Designing a nanobody against a DUF167 domain protein

The target is a DUF167 domain-containing protein from unclassified Candidatus Aminicenantes: MARMLAVKAQPRSKSPGVEELGPDRFRVRVRAAPEKGKANAEIAERLAAHLGVSPSRLSLVRGAASSRKLFRLET

The starting binder is a 122-residue nanobody: QVQLQESGGGSVQPGGSLTLSCAASGYTSSIYLMGWFRQAPGKENEGVAAIYIEWGVTTYADSVKGRFTISRDNAKDTVYLRMNSLKPEDTAIYYCASRYPVYSSGREPTYWGQGTQVTVSS

Predicted structure:
Amino acid sequence: MARMLAVKAQPRSKSPGVEELGPDRFRVRVRAAPEKGKANAEIAERLAAHLGVSPSRLSLVRGAASSRKLFRLET
Amino acid sequence: QVQLQESGGGSVQPGGSLTLSCAASGYTSSIYLMGWFRQAPGKENEGVAAIYIEWGVTTYADSVKGRFTISRDNAKDTVYLRMNSLKPEDTAIYYCASRYPVYSSGREPTYWGQGTQVTVSS
């Protein structure tokens, strides 16, 4: 089955980073504003770096305009 | 905390259909993931299908894609597994499972139903 990653986003953070909240659940703090595109791109980059994978293996499947997001991790 | 009750199992011929139900009760408002696993005799549990409750996103094992459909009735806290084009290799005990978030560190618990038998044979 495809692996999904649940993210609670925190935009406009002065302390960007990734916190694990549980299996495949994360809080991701980003510098970017919450507006479409920029925060989501930074979230994907930081989450990929935390997981040790290429950002191209992550796709945002739900929650583009929400603080609660779902990403798919391609195998 | 959460109780899961499966129903809908039984015996069918190859090519037949069954629909399984899983009703959740108790503290259900925080469940974020519900799904189905199966265990055939002498085999490990395998994931069959799952639904991420908040977003309605579904996932399937490759072996059941195109034949099985998971769906949810939010008003009843119930998920369904519609199984079409059943094969003898689908014979197994099917377990409903759910997971809900824990905001402290540690593993998020998975709750299991008691299982329902599905038998596909001539």

The site comprises target strand residues M4, A6, L21, G22, R25, V61, R62, R68, K69 and L70, and loop residues M1, A2, P23 and D24. It mixes nonpolar side chains with basic ones. Initially, the binder's CDR2 covers the area around M4, R68 and L70, while CDR1 and CDR3 meet R25. Numbering is sequential along each chain, without an antibody scheme.

All structures and outcomes here are a model's predictions, plausible but never checked by experiment. Each design edits the best so far, called the incumbent, and is compared with it.

1. W55Y replaces a CDR2 tryptophan that lies against target R62, K69 and L70 and hydrogen-bonds to the R68 backbone. The edit is predicted to impair binding severely. The model finds no reliable pose, suggesting that tyrosine cannot match the broad indole ring's fit among these long side chains.

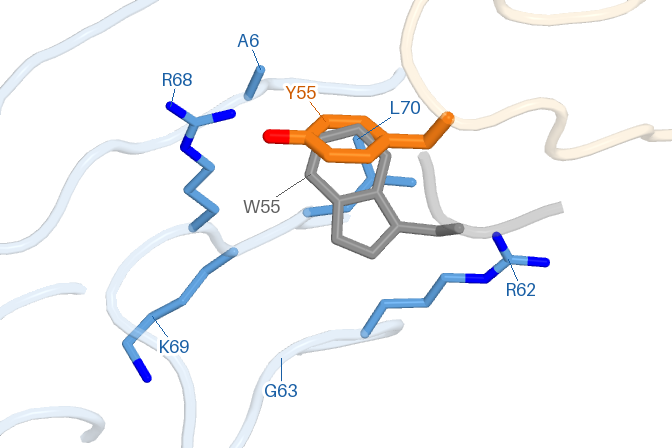
W55Y beside target R62, R68, K69 and L70, with the old side chain gray, the new one orange and target residues blue. Throughout, dashed lines are the polar contacts of just the one model drawn; the text counts only contacts that most of the models share.

2. T59I changes a CDR2 threonine resting on target M4. The calculation favors it, and it becomes the incumbent. Isoleucine reaches M1 and A2 as well, probably covering more nonpolar surface. CDR3 contacts also change: binder R107 pairs with target D24, though near the like-charged R3, and the binder's P101 backbone hydrogen-bonds to R25.

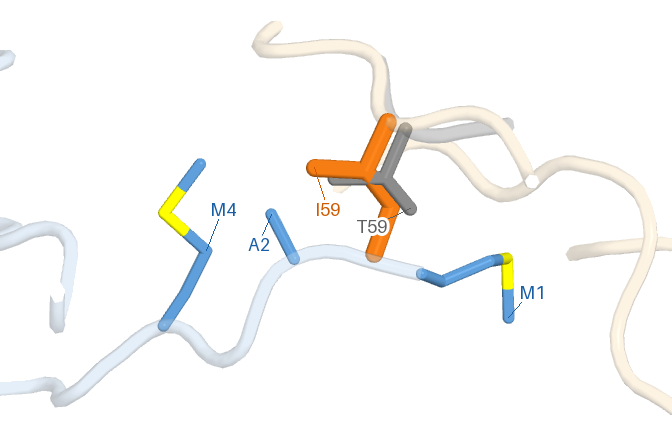
T59I with target M1, A2 and M4.

3. S104G removes a CDR3 side chain that only grazes target P23. Predicted binding is essentially unchanged, so the incumbent stays. Glycine grazes P23 too, and the serine hydroxyl seems to contribute little.

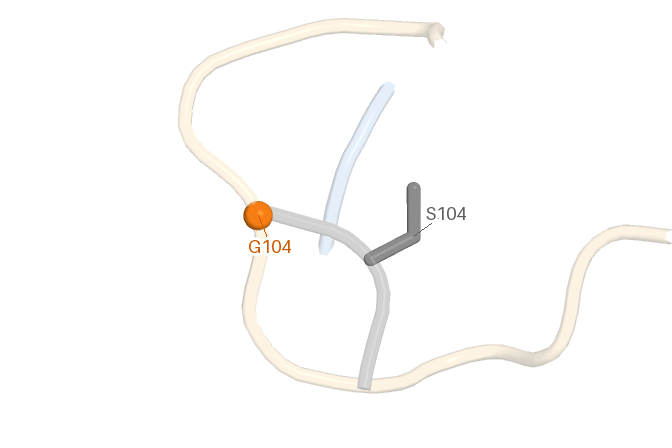
S104G, with the old binder overlaid on the new pose and no target residue close enough to draw.

4. Y52E+S104I alters a CDR2 tyrosine packed against target M4, along with the serine near P23. The pair is predicted to destabilize the complex greatly, and no dependable pose emerges. A carboxylate beside nonpolar M4 is the likelier cause, but the edits are not separated.

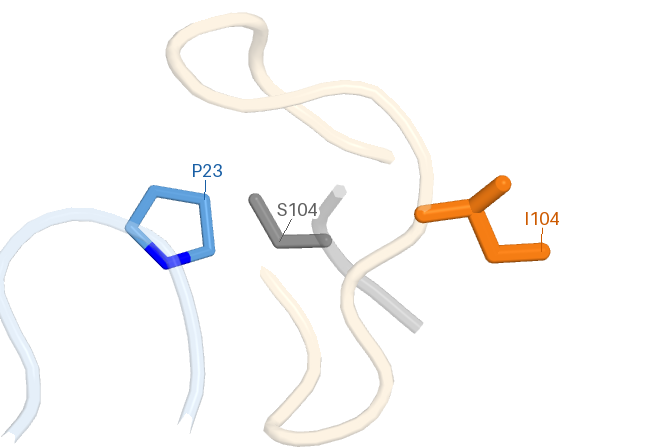
S104I near target P23, overlaid on the incumbent's pose.

5. G106E adds an acid at a CDR3 position that brushes target P23. The calculation has no real preference, and the edit is not kept. E106 finds no lasting partner. Binder E108 regains a salt bridge to target R25 while contacts with A2, A6 and R25 lapse elsewhere, so gains and losses may cancel.

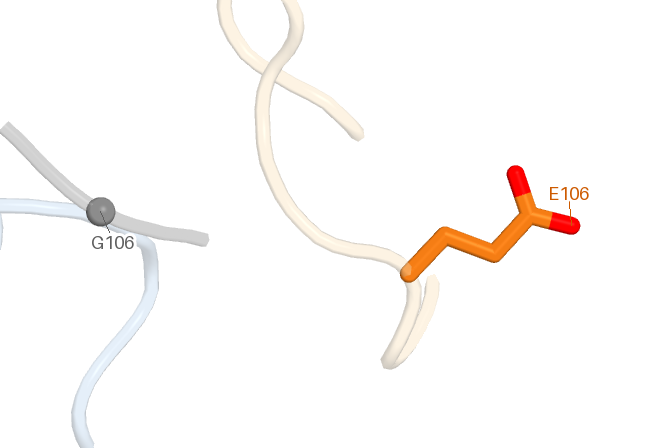
G106E, with the old binder overlaid on the new pose and no target residue close enough to draw.

6. Y32W+E108D changes a CDR1 tyrosine lying on target A6 and R25, and a CDR3 glutamate with no persistent contact in the incumbent. This design outperforms in silico, and both edits carry forward. W32 packs against R25, while D108 forms a salt bridge with it and touches P23. Binder R107's pairing with D24 disappears, as do its approach to R3 and the P101 hydrogen bond. A broad ring and a short acid plausibly suit the arginine, though neither can be credited alone.

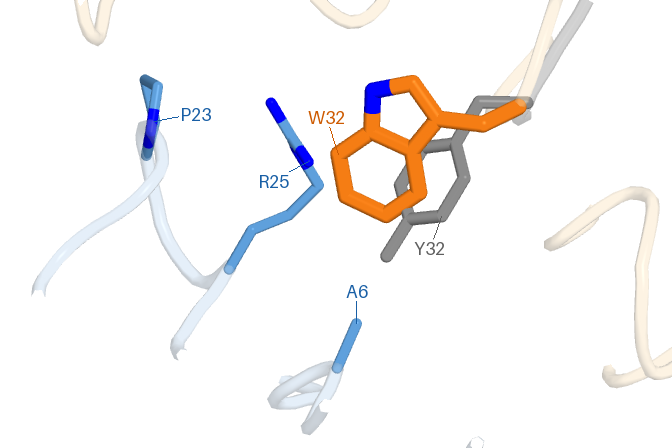
Y32W with target A6, P23 and R25.

7. Y52K+D108N replaces the tyrosine on target M4 and L70 and the aspartate that touches P23 and pairs with R25. The calculation strongly disfavors it, yielding no credible pose. Lysine brings charge to a nonpolar patch and asparagine cannot form the salt bridge, so either could be responsible.

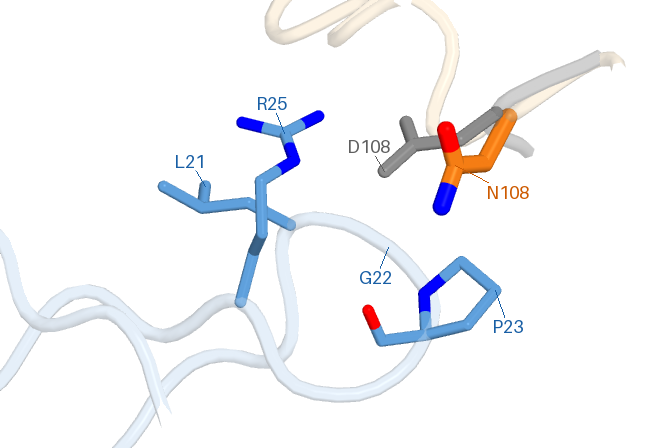
D108N among target L21, G22, P23 and R25, overlaid on the incumbent's pose.

8. Y52R+P101Q changes the same tyrosine and a CDR3 proline at the edge of target R25. Binding is predicted to be heavily impaired. The model cannot place the binder with confidence. Charge again seems ill suited to M4 and L70, although losing the proline may also loosen CDR3.

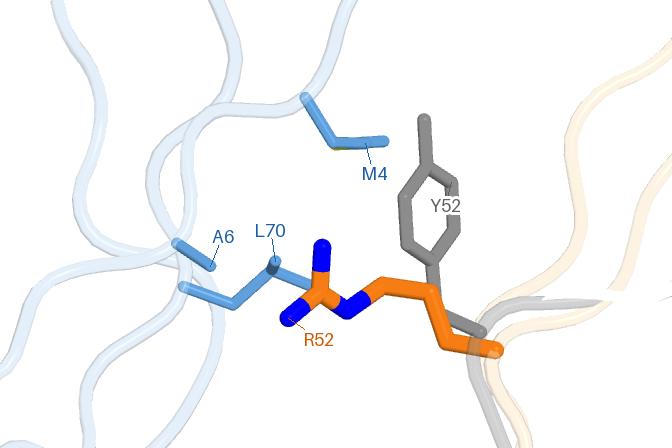
Y52R with target M4, A6 and L70, overlaid on the incumbent's pose.

9. W32D+I59L+D108N edits the ring and the acid that engage target R25, plus the isoleucine on M1, A2 and M4. It underperforms by a wide margin in silico. D32 now pairs with R25, but N108 loses steady contact, L59 misses M1, and binder W55 loses its hydrogen bond to the R68 backbone. New contacts, including binder R99 with target D24, apparently cannot make up for the lost packing and anchoring.

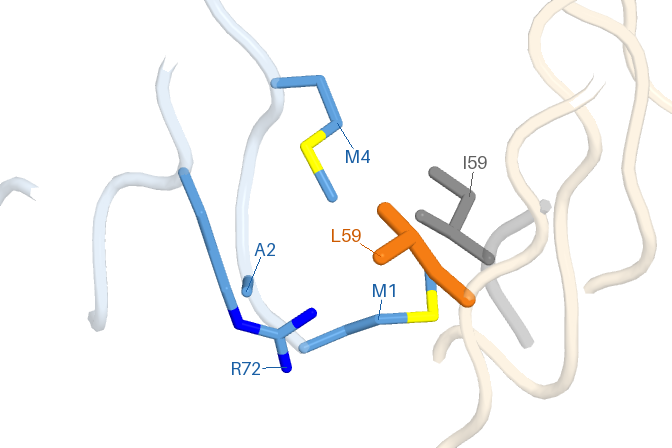
I59L with target M1, A2, M4 and R72.

10. P109S replaces a CDR3 proline that has no regular contact with the target. The edit is predicted to stabilize the complex and joins the incumbent. Serine makes no steady contact either, but nearby residues gain hydrogen bonds to the target backbone: R99 to P23, R107 to E20, and D108, through its own backbone, to L21. D108 gives up its packing on P23. Removing the proline's constraint probably lets the loop settle along the target strand.

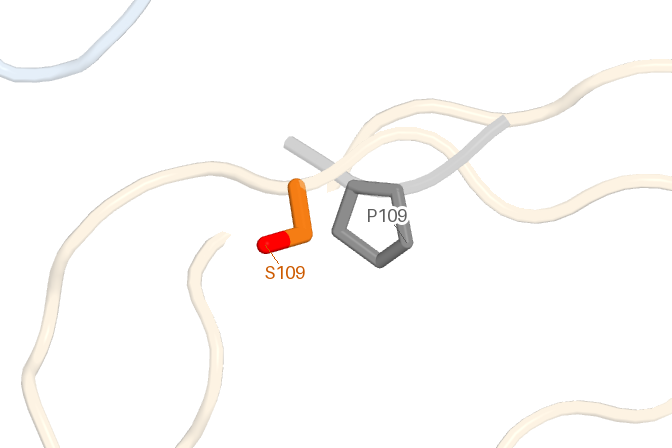
P109S, with no target residue close enough to draw.

11. D108E lengthens the acid that bonds to the target L21 backbone, packs against G22 and R25, and pairs with R25. The result is disfavored by the calculation. Glutamate keeps the salt bridge and touches P23, but the backbone bond to L21 is lost, as is binder R107's bond to E20. The extra methylene likely holds the loop away from the strand.

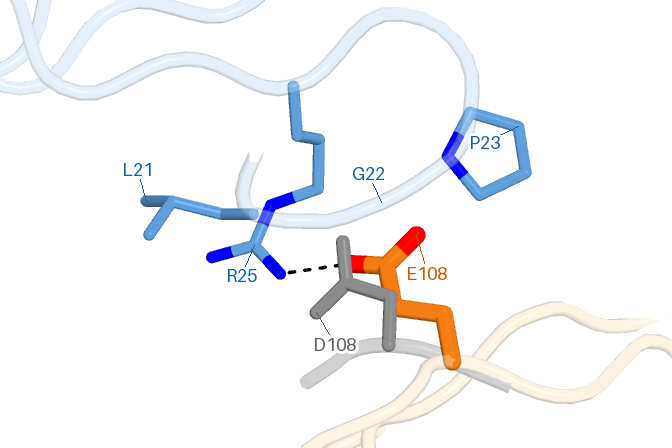
D108E with target L21, G22, P23 and R25.

12. G56D+I59T+S105R changes a CDR2 glycine and a CDR3 serine, both without lasting target contacts, and the isoleucine on target M1, A2 and M4. Together they are predicted to improve binding, and all three carry forward. T59 touches only M4, while D56 and R105 have no steady partners. Binder R107's bond to E20 and D108's packing on R25 also go. The contacts do not explain the gain.

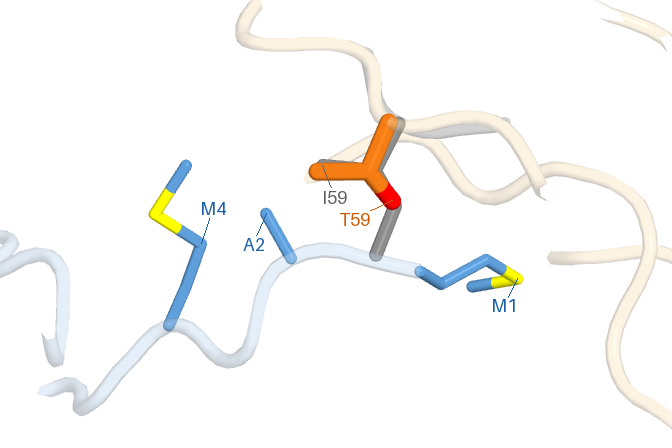
I59T with target M1, A2 and M4.

13. T59I+G106D+R107S alters the threonine on target M4, a glycine with no steady contact, and an arginine skimming L21. The design underperforms in silico. I59 recovers M1 and A2, while D106 lightly meets E20 and L21, and S107 brushes L21 through P23. Since T59I helped alone in design 2, suspicion falls on the CDR3 edits, which add an acid near target E20 and remove a positive charge, but they are not tested separately.

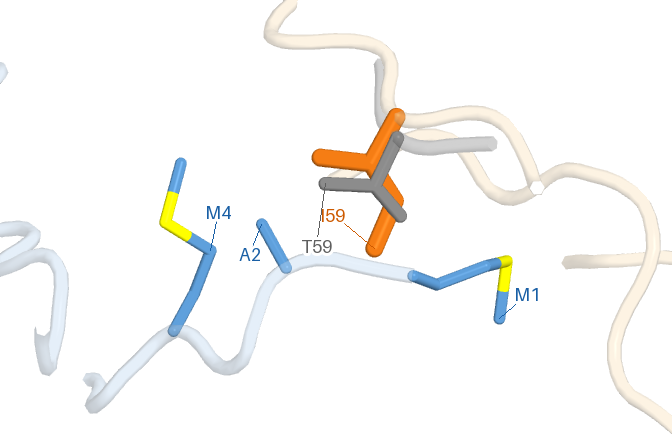
T59I with target M1, A2 and M4.

14. P101L replaces the proline on the fringe of target R25. It is predicted to destabilize the complex. Leucine makes equally little contact, and binder D108 even regains its packing on R25. Contacts offer no explanation, though proline may help shape CDR3.

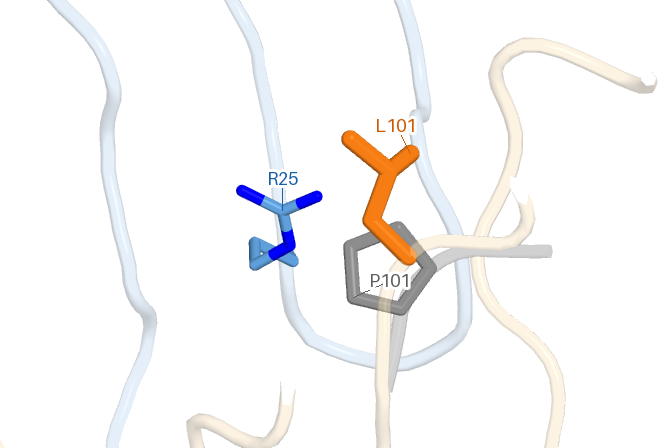
P101L beside target R25.

15. Y52L puts an aliphatic side chain in place of the ring on target M4 and L70. The calculation disfavors it sharply. Leucine touches both residues, yet binder W55 loses A6 and its bond to the R68 backbone, and T59 shifts from M4 to M1. Nonpolar character alone seems insufficient, and the tyrosine may also support the arrangement of CDR2.

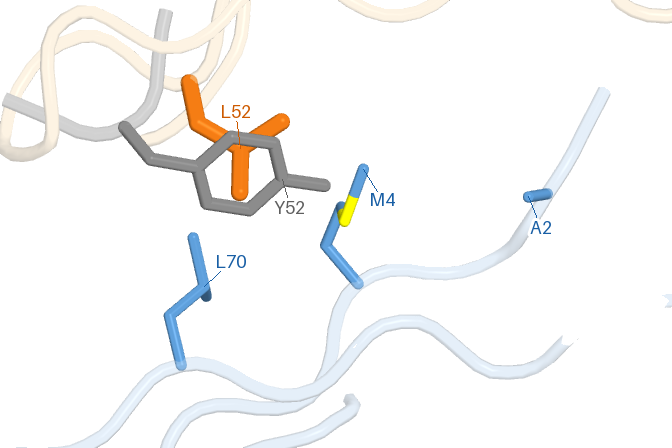
Y52L with target A2, M4 and L70.

16. W32Y+P101V+Y103P changes the tryptophan on target A6 and R25, the proline near R25, and a CDR3 tyrosine with no stable contact. A large impairment of binding is predicted. Y32 keeps only R25, V101 grazes it, and P103 has no steady partner. Binder R99 and D108 lose their bonds to the P23 and L21 backbones, although D108 touches P23 again. Relocating a proline may distort CDR3, but the smaller ring could share the blame.

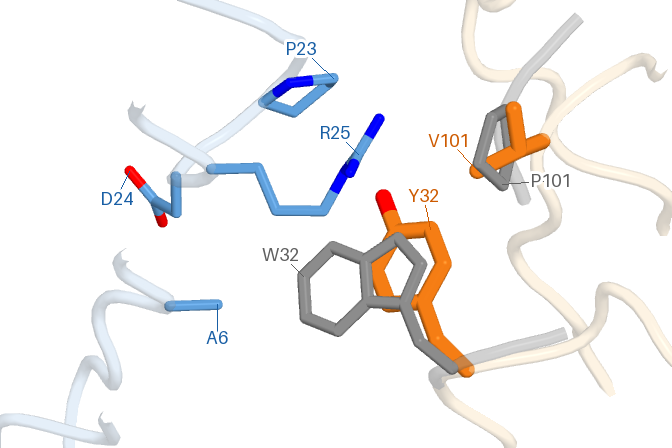
W32Y+P101V with target A6, P23, D24 and R25.

17. Y52L+W55F replaces the tyrosine on target M4 and L70 and the tryptophan that spans A6, R62, R68, K69 and L70. In silico, it underperforms badly. Both new residues keep the same packing partners, but phenylalanine has no ring NH to offer the R68 backbone. Y52L was already very costly alone, so the share due to W55F is unknown.

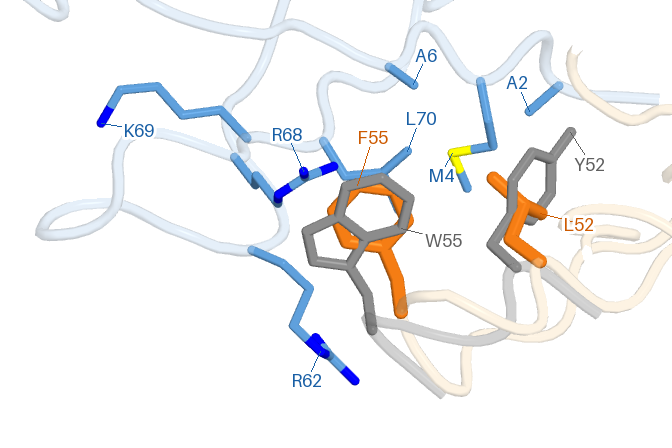
Y52L+W55F with target M4, A6, R62, R68, K69 and L70.

The overall best is design 12, which carries Y32W+G56D+S105R+E108D+P109S relative to the start. It far outperforms the starting nanobody in silico, and its interface is modelled with confidence.

Its sequence is: QVQLQESGGGSVQPGGSLTLSCAASGYTSSIWLMGWFRQAPGKENEGVAAIYIEWDVTTYADSVKGRFTISRDNAKDTVYLRMNSLKPEDTAIYYCASRYPVYSRGRDSTYWGQGTQVTVSS

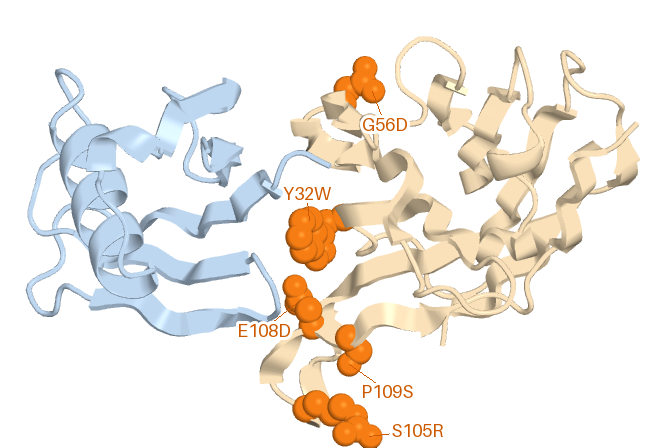
The final complex, with the target pale blue, the binder pale orange and side chains that differ from the start as orange spheres.

For this target, the predictions favor a core of large aromatic side chains in CDR2. Binder Y52 covers target M4 and L70, and W55 lies across A6, R62, R68, K69 and L70 while hydrogen-bonding to the R68 backbone. Binder V57 adds packing on R62 and L70, and E54 pairs with R68, though neither was varied. Position 59 accommodates threonine or isoleucine against M4.

Around target R25, the predictions favor binder W32 together with the short acid D108. Serine at 109 appears to let D108 and R99 bond to the target backbone at L21 and P23. Binder D56 and R105 belong to the best design, but their separate contributions are unknown.

The calculations argue against replacing Y52 with leucine or a charged residue, shrinking W55, lengthening or neutralizing D108, and removing P101. Of these, the charged residues at 52 and the neutral one at 108 were seen only alongside other edits.